# Minibinder variants against an EF-1-gamma C-terminal domain

The target is the C-terminal domain of probable elongation factor 1-gamma 1 from *Arabidopsis thaliana*.

Target sequence: AKNPLDLLPPSPMVLDDWKRLYSNTKSNFREVAIKGFWDMYDPEGYSLWFCDYKYNDENMVSFVTLNKVGGFLQRMDLARKYSFGKMLICGSEGPFKVKGLWLFRGPEIPKFIMDEVYDMELYEWTKVDISDEAQKERVSQMIEDAEPFEGEALLDAKCFK

Starting binder sequence: SEEEDREALQRLLALDEIFKRILPQLWDYEGTSKAWFQERITKLQEIAAKIKQILAEVKAMGEPNLDLIDLINDFLHFVNRAIRRAQARKNQ

Co-folded model of the target and the binder:
Amino acid sequence: AKNPLDLLPPSPMVLDDWKRLYSNTKSNFREVAIKGFWDMYDPEGYSLWFCDYKYNDENMVSFVTLNKVGGFLQRMDLARKYSFGKMLICGSEGPFKVKGLWLFRGPEIPKFIMDEVYDMELYEWTKVDISDEAQKERVSQMIEDAEPFEGEALLDAKCFK
Amino acid sequence: SEEEDREALQRLLALDEIFKRILPQLWDYEGTSKAWFQERITKLQEIAAKIKQILAEVKAMGEPNLDLIDLINDFLHFVNRAIRRAQARKNQ
Repeated sequence: AKNPLDLLPPSPMVLDDWKRLYSNTKSNFREVAIKGFWDMYDPEGYSLWFCDYKYNDENMVSFVTLNKVGGFLQRMDLARKYSFGKMLICGSEGPFKVKGLWLFRGPEIPKFIMDEVYDMELYEWTKVDISDEAQKERVSQMIEDAEPFEGEALLDAKCFK
Repeated sequence: SEEEDREALQRLLALDEIFKRILPQLWDYEGTSKAWFQERITKLQEIAAKIKQILAEVKAMGEPNLDLIDLINDFLHFVNRAIRRAQARKNQ
């Protein structure tokens, strides 16, 4: 059966072109990759979402926290064609905070992801308002692995592409 | 065995407590001496070596626990990343 996202009207944003720009930008990241992202982004064909892990108080062990995020990304493999993600692990002493940014094809988080990836229930999902300059700046900072991030050390940043 | 896996995990947790005490000294510190960073790099390298030893022991078990191996590799990744960042900060 065909994925419903394949039936959406074409978008001027080509996800693979973004992924290539992201991967190939080695210097001047803000001026090249971040600017390029916003030049490409189509808010009618895609949506951006922050996610915040709901149970950060449990994240007292650094490598368990990293492994949990890795497992989430592994289970997201079914959505690779339709998404780009960044998962930031913030802090230095624990509890570690997990904060994410996700780009999805379509106006909402795809239903099949919500249905099949149980990790989604462990995060609070907030749609990004791109008319809010502070939210746009937060998106930009998350994509570029800004450090410090929101006043905390950036322990690791994992990319899903 | 479950007993061996639990012992390995306890050793990893003890190392994580030491690692977490070093991390703030690398990320929030401004102003620097090479000696300050070198001392932390040395301690992190000792932690990495102990993690690698635990990894080898777990891999050598009759039925290696793949989930535990993944956890150990994630921890080693964190420690190696911290070392690289401390080295970069030392050379600034």

Nothing here has been measured at the bench: the structures and all effects on binding are computed predictions.

## Helix 1 at target Val61, helix 3 at the target's acidic residues

Trial 1 makes the swap Leu13→Arg in the starting design, which serves as the first parent. Leu13 sits on binder helix 1 and rests against target Val61. The predicted effect is negative. The variant cannot be placed on the target with confidence, so there are no new contacts to read, but a long, charged side chain is probably a poor partner for a nonpolar valine. The parent keeps Leu13.

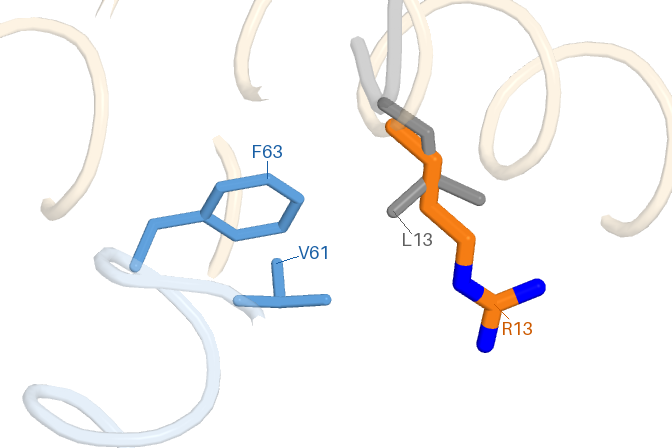
Leu13→Arg near target Val61 and Phe63, with the old side chain in gray, the new one in orange and target residues in blue. Here and below, any dashes link polar atoms that lie close in one sampled model; a bond that most other predictions lack is treated as absent in the text.

Trial 2 is Arg85→Lys on binder helix 3, where the arginine forms a salt bridge with target Glu147. The modelled interaction gets much stronger. Lysine keeps the bridge and adds a hydrogen bond to the backbone of target Leu154, while binder His77 gains packing against target Asp156. The compact amino group may fit between the carboxylate and the backbone more easily than arginine's broad, flat guanidinium. This variant becomes the parent.

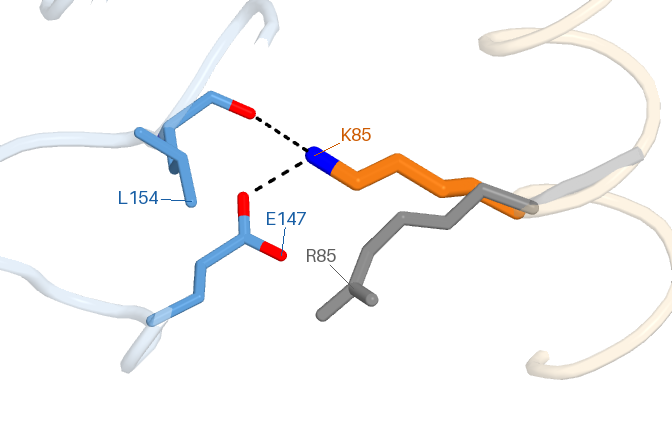
Arg85→Lys with target Glu147 and Leu154.

Trial 3 tests His77→Lys on the same helix. The histidine lies against target Leu66 and Asp156 and hydrogen-bonds to the latter. The swap is predicted to impair binding severely. Lys77 finds no lasting contact with the target, and binder Phe78 loses its packing against target Phe63 and Asp156. A positive charge near an aspartate seems insufficient here, perhaps because a flexible chain cannot replace a ring that holds its polar atoms in position. His77 stays.

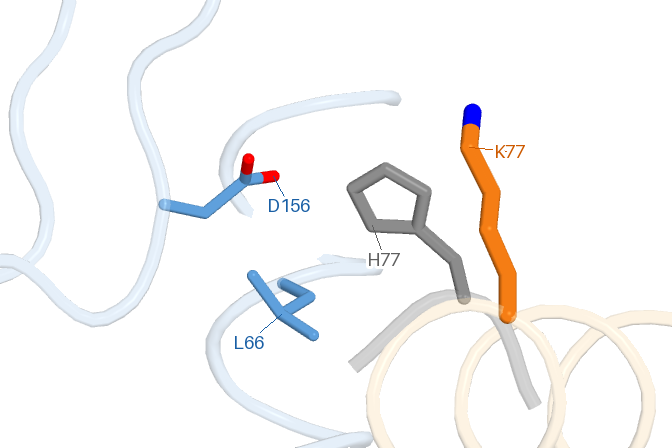
His77→Lys with target Leu66 and Asp156.

## The nonpolar face of helix 1

Trial 4, Leu12→Ser, replaces a binder leucine that leans on the ring of target Phe63. The variant is expected to be a far weaker binder and is set aside. No reliable bound arrangement emerges. Serine is short and polar, so it probably leaves uncovered an aromatic surface that leucine shields from water.

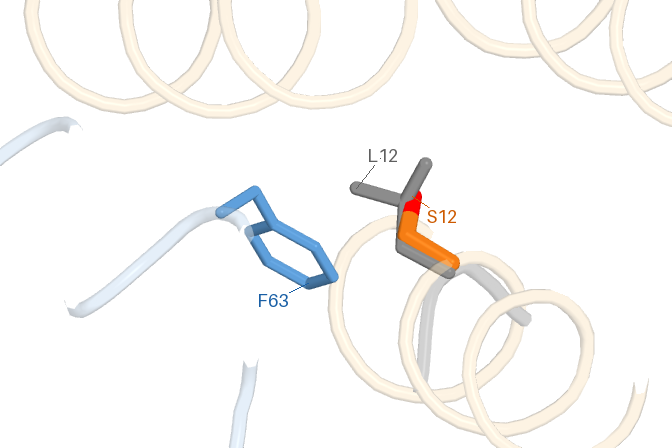
Leu12→Ser beside target Phe63, with the variant laid onto the parent's pose.

Trial 5 is Phe19→Asn, at a binder position that only grazes target Ser62 and Leu155. The modelled interaction gets weaker. Asn19 still brushes Ser62, but binder Leu23 loses contact with target Ser92 and Leu155, and binder His77 with target Leu66. The phenylalanine may matter mainly as a bulky support for other interface side chains, and the parent retains it.

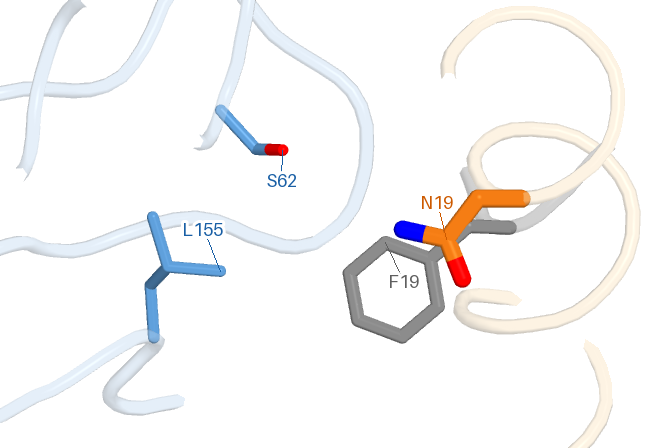
Phe19→Asn with target Ser62 and Leu155.

Trial 6 moves one helical turn along to Leu23→Ala. In the parent, this leucine fits against target Ser92 and Leu155. The predicted effect is strongly negative, and the variant's position on the target becomes uncertain. Alanine suits a helix well, so the likelier problem is reach: a single methyl group would not span the gap to these target residues. Leu23 is kept.

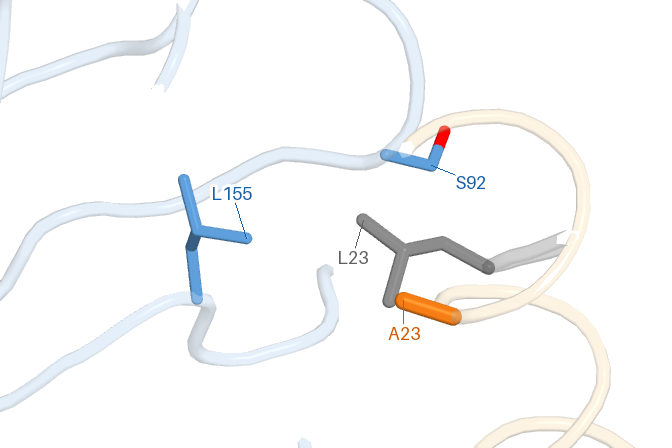
Leu23→Ala with target Ser92 and Leu155.

## The target's Phe63 helix and Glu93 loop

Trial 7, Phe75→Tyr, adds a hydroxyl to a ring on binder helix 3 that contacts target Phe63. The modelled interaction becomes much weaker. Tyrosine still meets Phe63, yet contacts disappear elsewhere: binder Trp27, Leu71 and Asp74 lose packing against target Glu147, Val64 and Asn67, respectively. Making room for a polar group in a snug, nonpolar spot may shift the whole binder. The parent is unchanged.

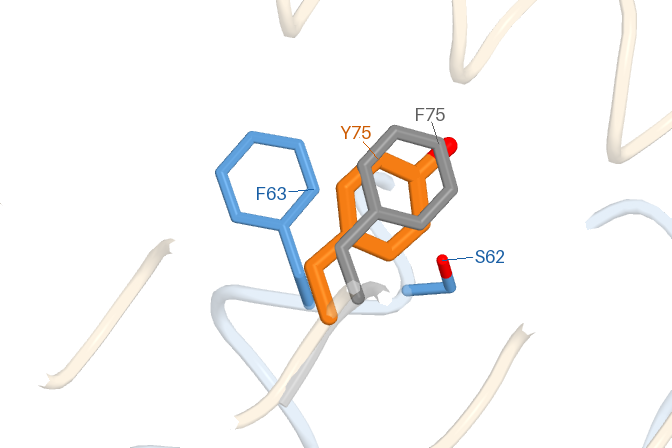
Phe75→Tyr with target Ser62 and Phe63.

Trial 8 is Pro24→Lys on binder helix 1, where the proline touches Ser92 and Glu93 in a target loop. This swap is predicted to improve binding greatly. Lys24 lies along Glu93 and forms a salt bridge with it. Charge pairing is one plausible reason. Another is that lysine restores the backbone NH that proline lacks, which could steady the helix, and this swap cannot separate the two. Lys24 joins Lys85 in the new parent.

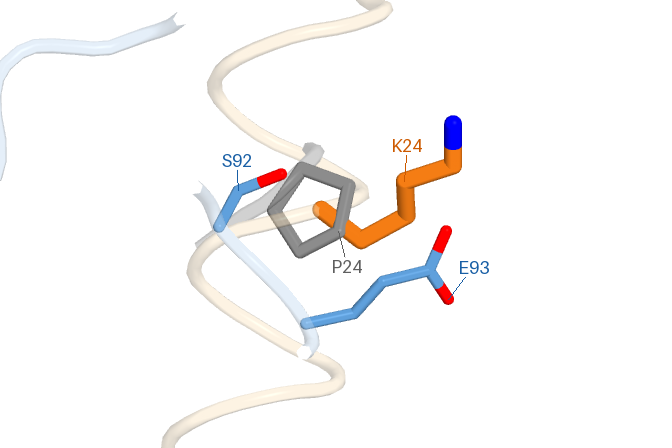
Pro24→Lys with target Ser92 and Glu93.

Trial 9 tests Asp74→Val on binder helix 3. The aspartate sits against target Leu66 and Asn67 and hydrogen-bonds to Asn67. A far weaker binder is expected. Valine touches both residues but cannot make the hydrogen bond, and binder Leu9, Phe19 and His77 lose packing against target Phe63, Ser62 and Leu66, respectively. The polar link probably helps align the two proteins, and valine's branching next to the backbone is also less suited to a helix. Asp74 remains.

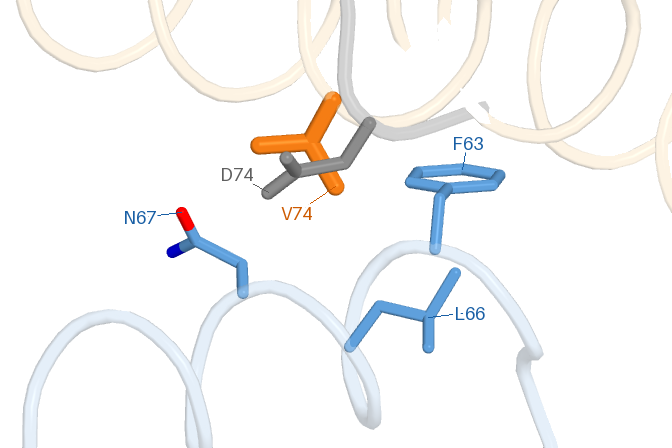
Asp74→Val with target Phe63, Leu66 and Asn67.

Trial 10 returns to the binder ring that meets target Phe63, this time with Phe75→Met. The predicted effect is negative and large. Methionine also reaches Phe63, but packing is lost between binder Phe19 and target Ser62, and between binder His77 and target Asp156. Taken with the tyrosine result, this suggests that the site prefers a rigid, wholly nonpolar ring, and that simply touching Phe63 is not enough. The parent keeps Phe75.

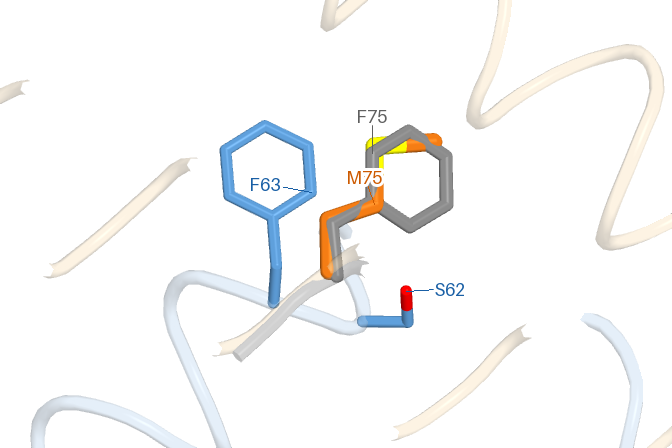
Phe75→Met with target Ser62 and Phe63.

## The center of the interface and its margins

Trial 11 is Leu66→Gln, at the binder's own Leu66, which has no persistent contact with the target. Predicted binding is essentially unchanged. Glutamine does not engage the target either, which probably explains why the change in polarity matters so little. The swap is not carried forward.

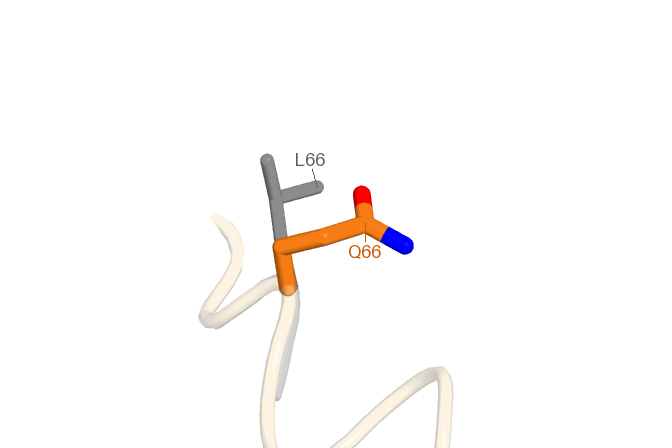
Leu66→Gln on the binder, with no target residue close enough to be drawn.

Trial 12 makes the swap Asp16→Ser on binder helix 1. The aspartate nestles against target Val61 and Phe63 and hydrogen-bonds to both the backbone and the side chain of target Ser62. The modelled interaction weakens sharply. Ser16 retains only the Phe63 contact, and binder Leu9, Phe19 and His77 lose the same packing as in trial 9. A new hydrogen bond from binder Lys20 to the backbone of target Glu93 does not compensate. Serine is probably too short to replace a carboxylate that anchors the start of the target helix, so Asp16 stays.

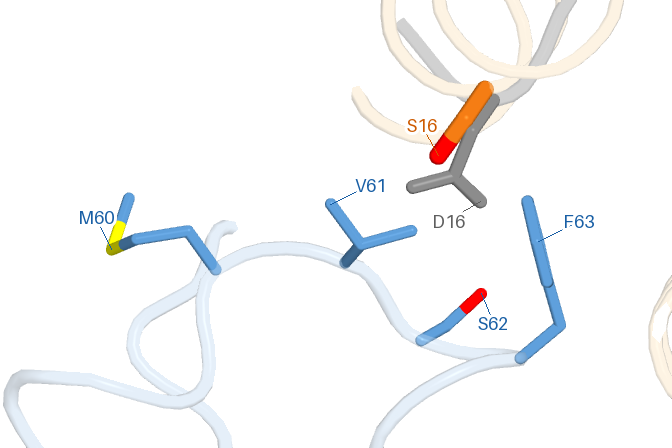
Asp16→Ser with target Met60, Val61, Ser62 and Phe63.

Trial 13 is Phe78→Leu on binder helix 3, where the ring is surrounded by target Ser62, Phe63, Leu66, Leu155 and Asp156. The predicted effect is positive. Leucine touches the same residues, while binder His77 loses its packing against target Leu66 and Asp156. These contacts do not explain the gain, though a smaller nonpolar side chain might fit the space with less strain. The parent now carries Leu78.

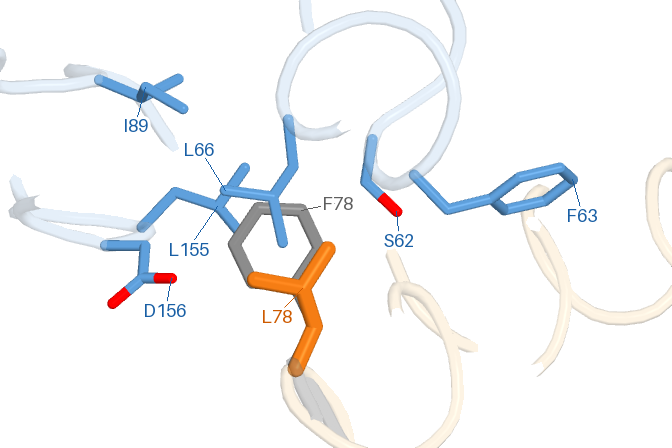
Phe78→Leu with target Ser62, Phe63, Leu66, Ile89, Leu155 and Asp156.

Trial 14, Asp70→His, changes a residue on binder helix 3 that just skims target Asn67. The modelled interaction stays about as strong. Histidine makes equally faint contact with Asn67, suggesting that this position is too peripheral for its charge or shape to count for much. The parent retains Asp70.

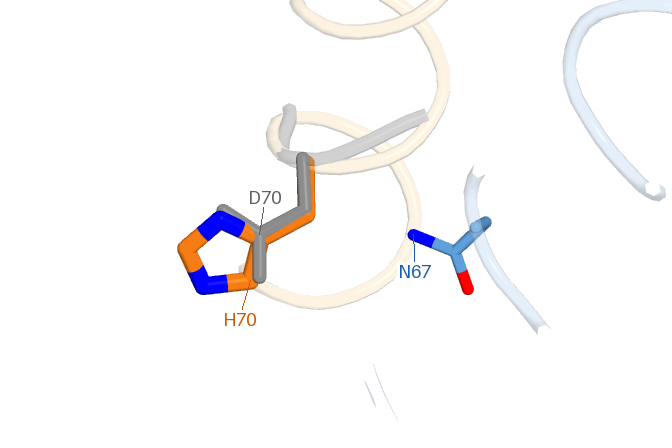
Asp70→His with target Asn67.

Trial 15 tests Leu13→Ile, revisiting the binder leucine that rests on target Val61. The predicted effect is roughly neutral. Isoleucine gives up the Val61 packing and only brushes target Phe63. Alongside the arginine result, this suggests that a modest nonpolar side chain matters more here than the exact contact. Leu13 is kept.

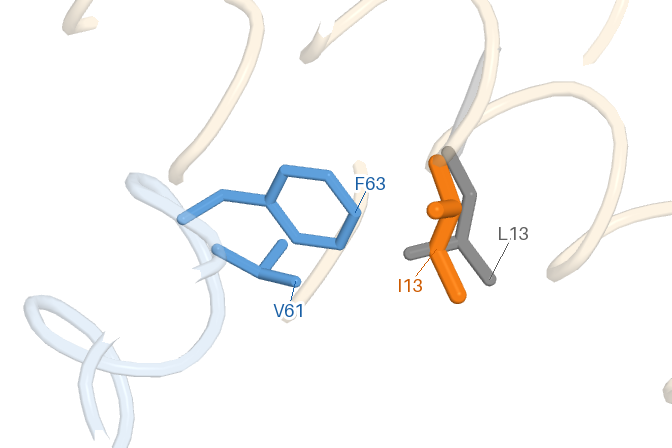
Leu13→Ile with target Val61 and Phe63.

## The whole interface

The best design is the trial 13 variant, carrying Pro24→Lys + Phe78→Leu + Arg85→Lys. It is expected to be a much stronger binder than the starting design, and its interface is modelled with confidence.

Final binder sequence: SEEEDREALQRLLALDEIFKRILKQLWDYEGTSKAWFQERITKLQEIAAKIKQILAEVKAMGEPNLDLIDLINDFLHLVNRAIRKAQARKNQ

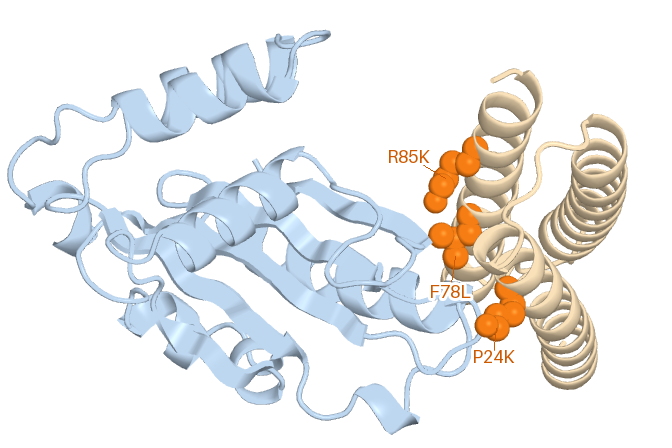
The final complex, with the target in pale blue, the binder in pale orange and the side chains that differ from the start as orange spheres.

The predictions favor a nonpolar cluster around target Phe63, supplied by binder Leu9, Leu12, Leu71, Phe75 and Leu78. Phenylalanine is preferred to tyrosine or methionine at position 75, whereas leucine is preferred to phenylalanine at 78. Along binder helix 1, position 13 accepts leucine or isoleucine, and positions 19 and 23 do best with nonpolar bulk.

Around this cluster, the favored polar groups are precisely placed. Binder Asp16 hydrogen-bonds to target Ser62, binder Asp74 to target Asn67, and binder His77 to target Asp156, which also pairs with binder Arg81. Lysine at binder position 85 links target Glu147 and the Leu154 backbone. Lysine is also favored over proline at 24, beside target Glu93, although the final model shows packing there without the salt bridge. Binder positions 66 and 70 tolerate the swaps tried.

The predictions argue against small or polar replacements at binder positions 12, 19 and 23, arginine at 13, lysine at 77, and removal of the carboxylates at 16 and 74. Overall, they favor a close nonpolar fit around target Phe63, held in register by polar side chains with the length and shape to reach their partners.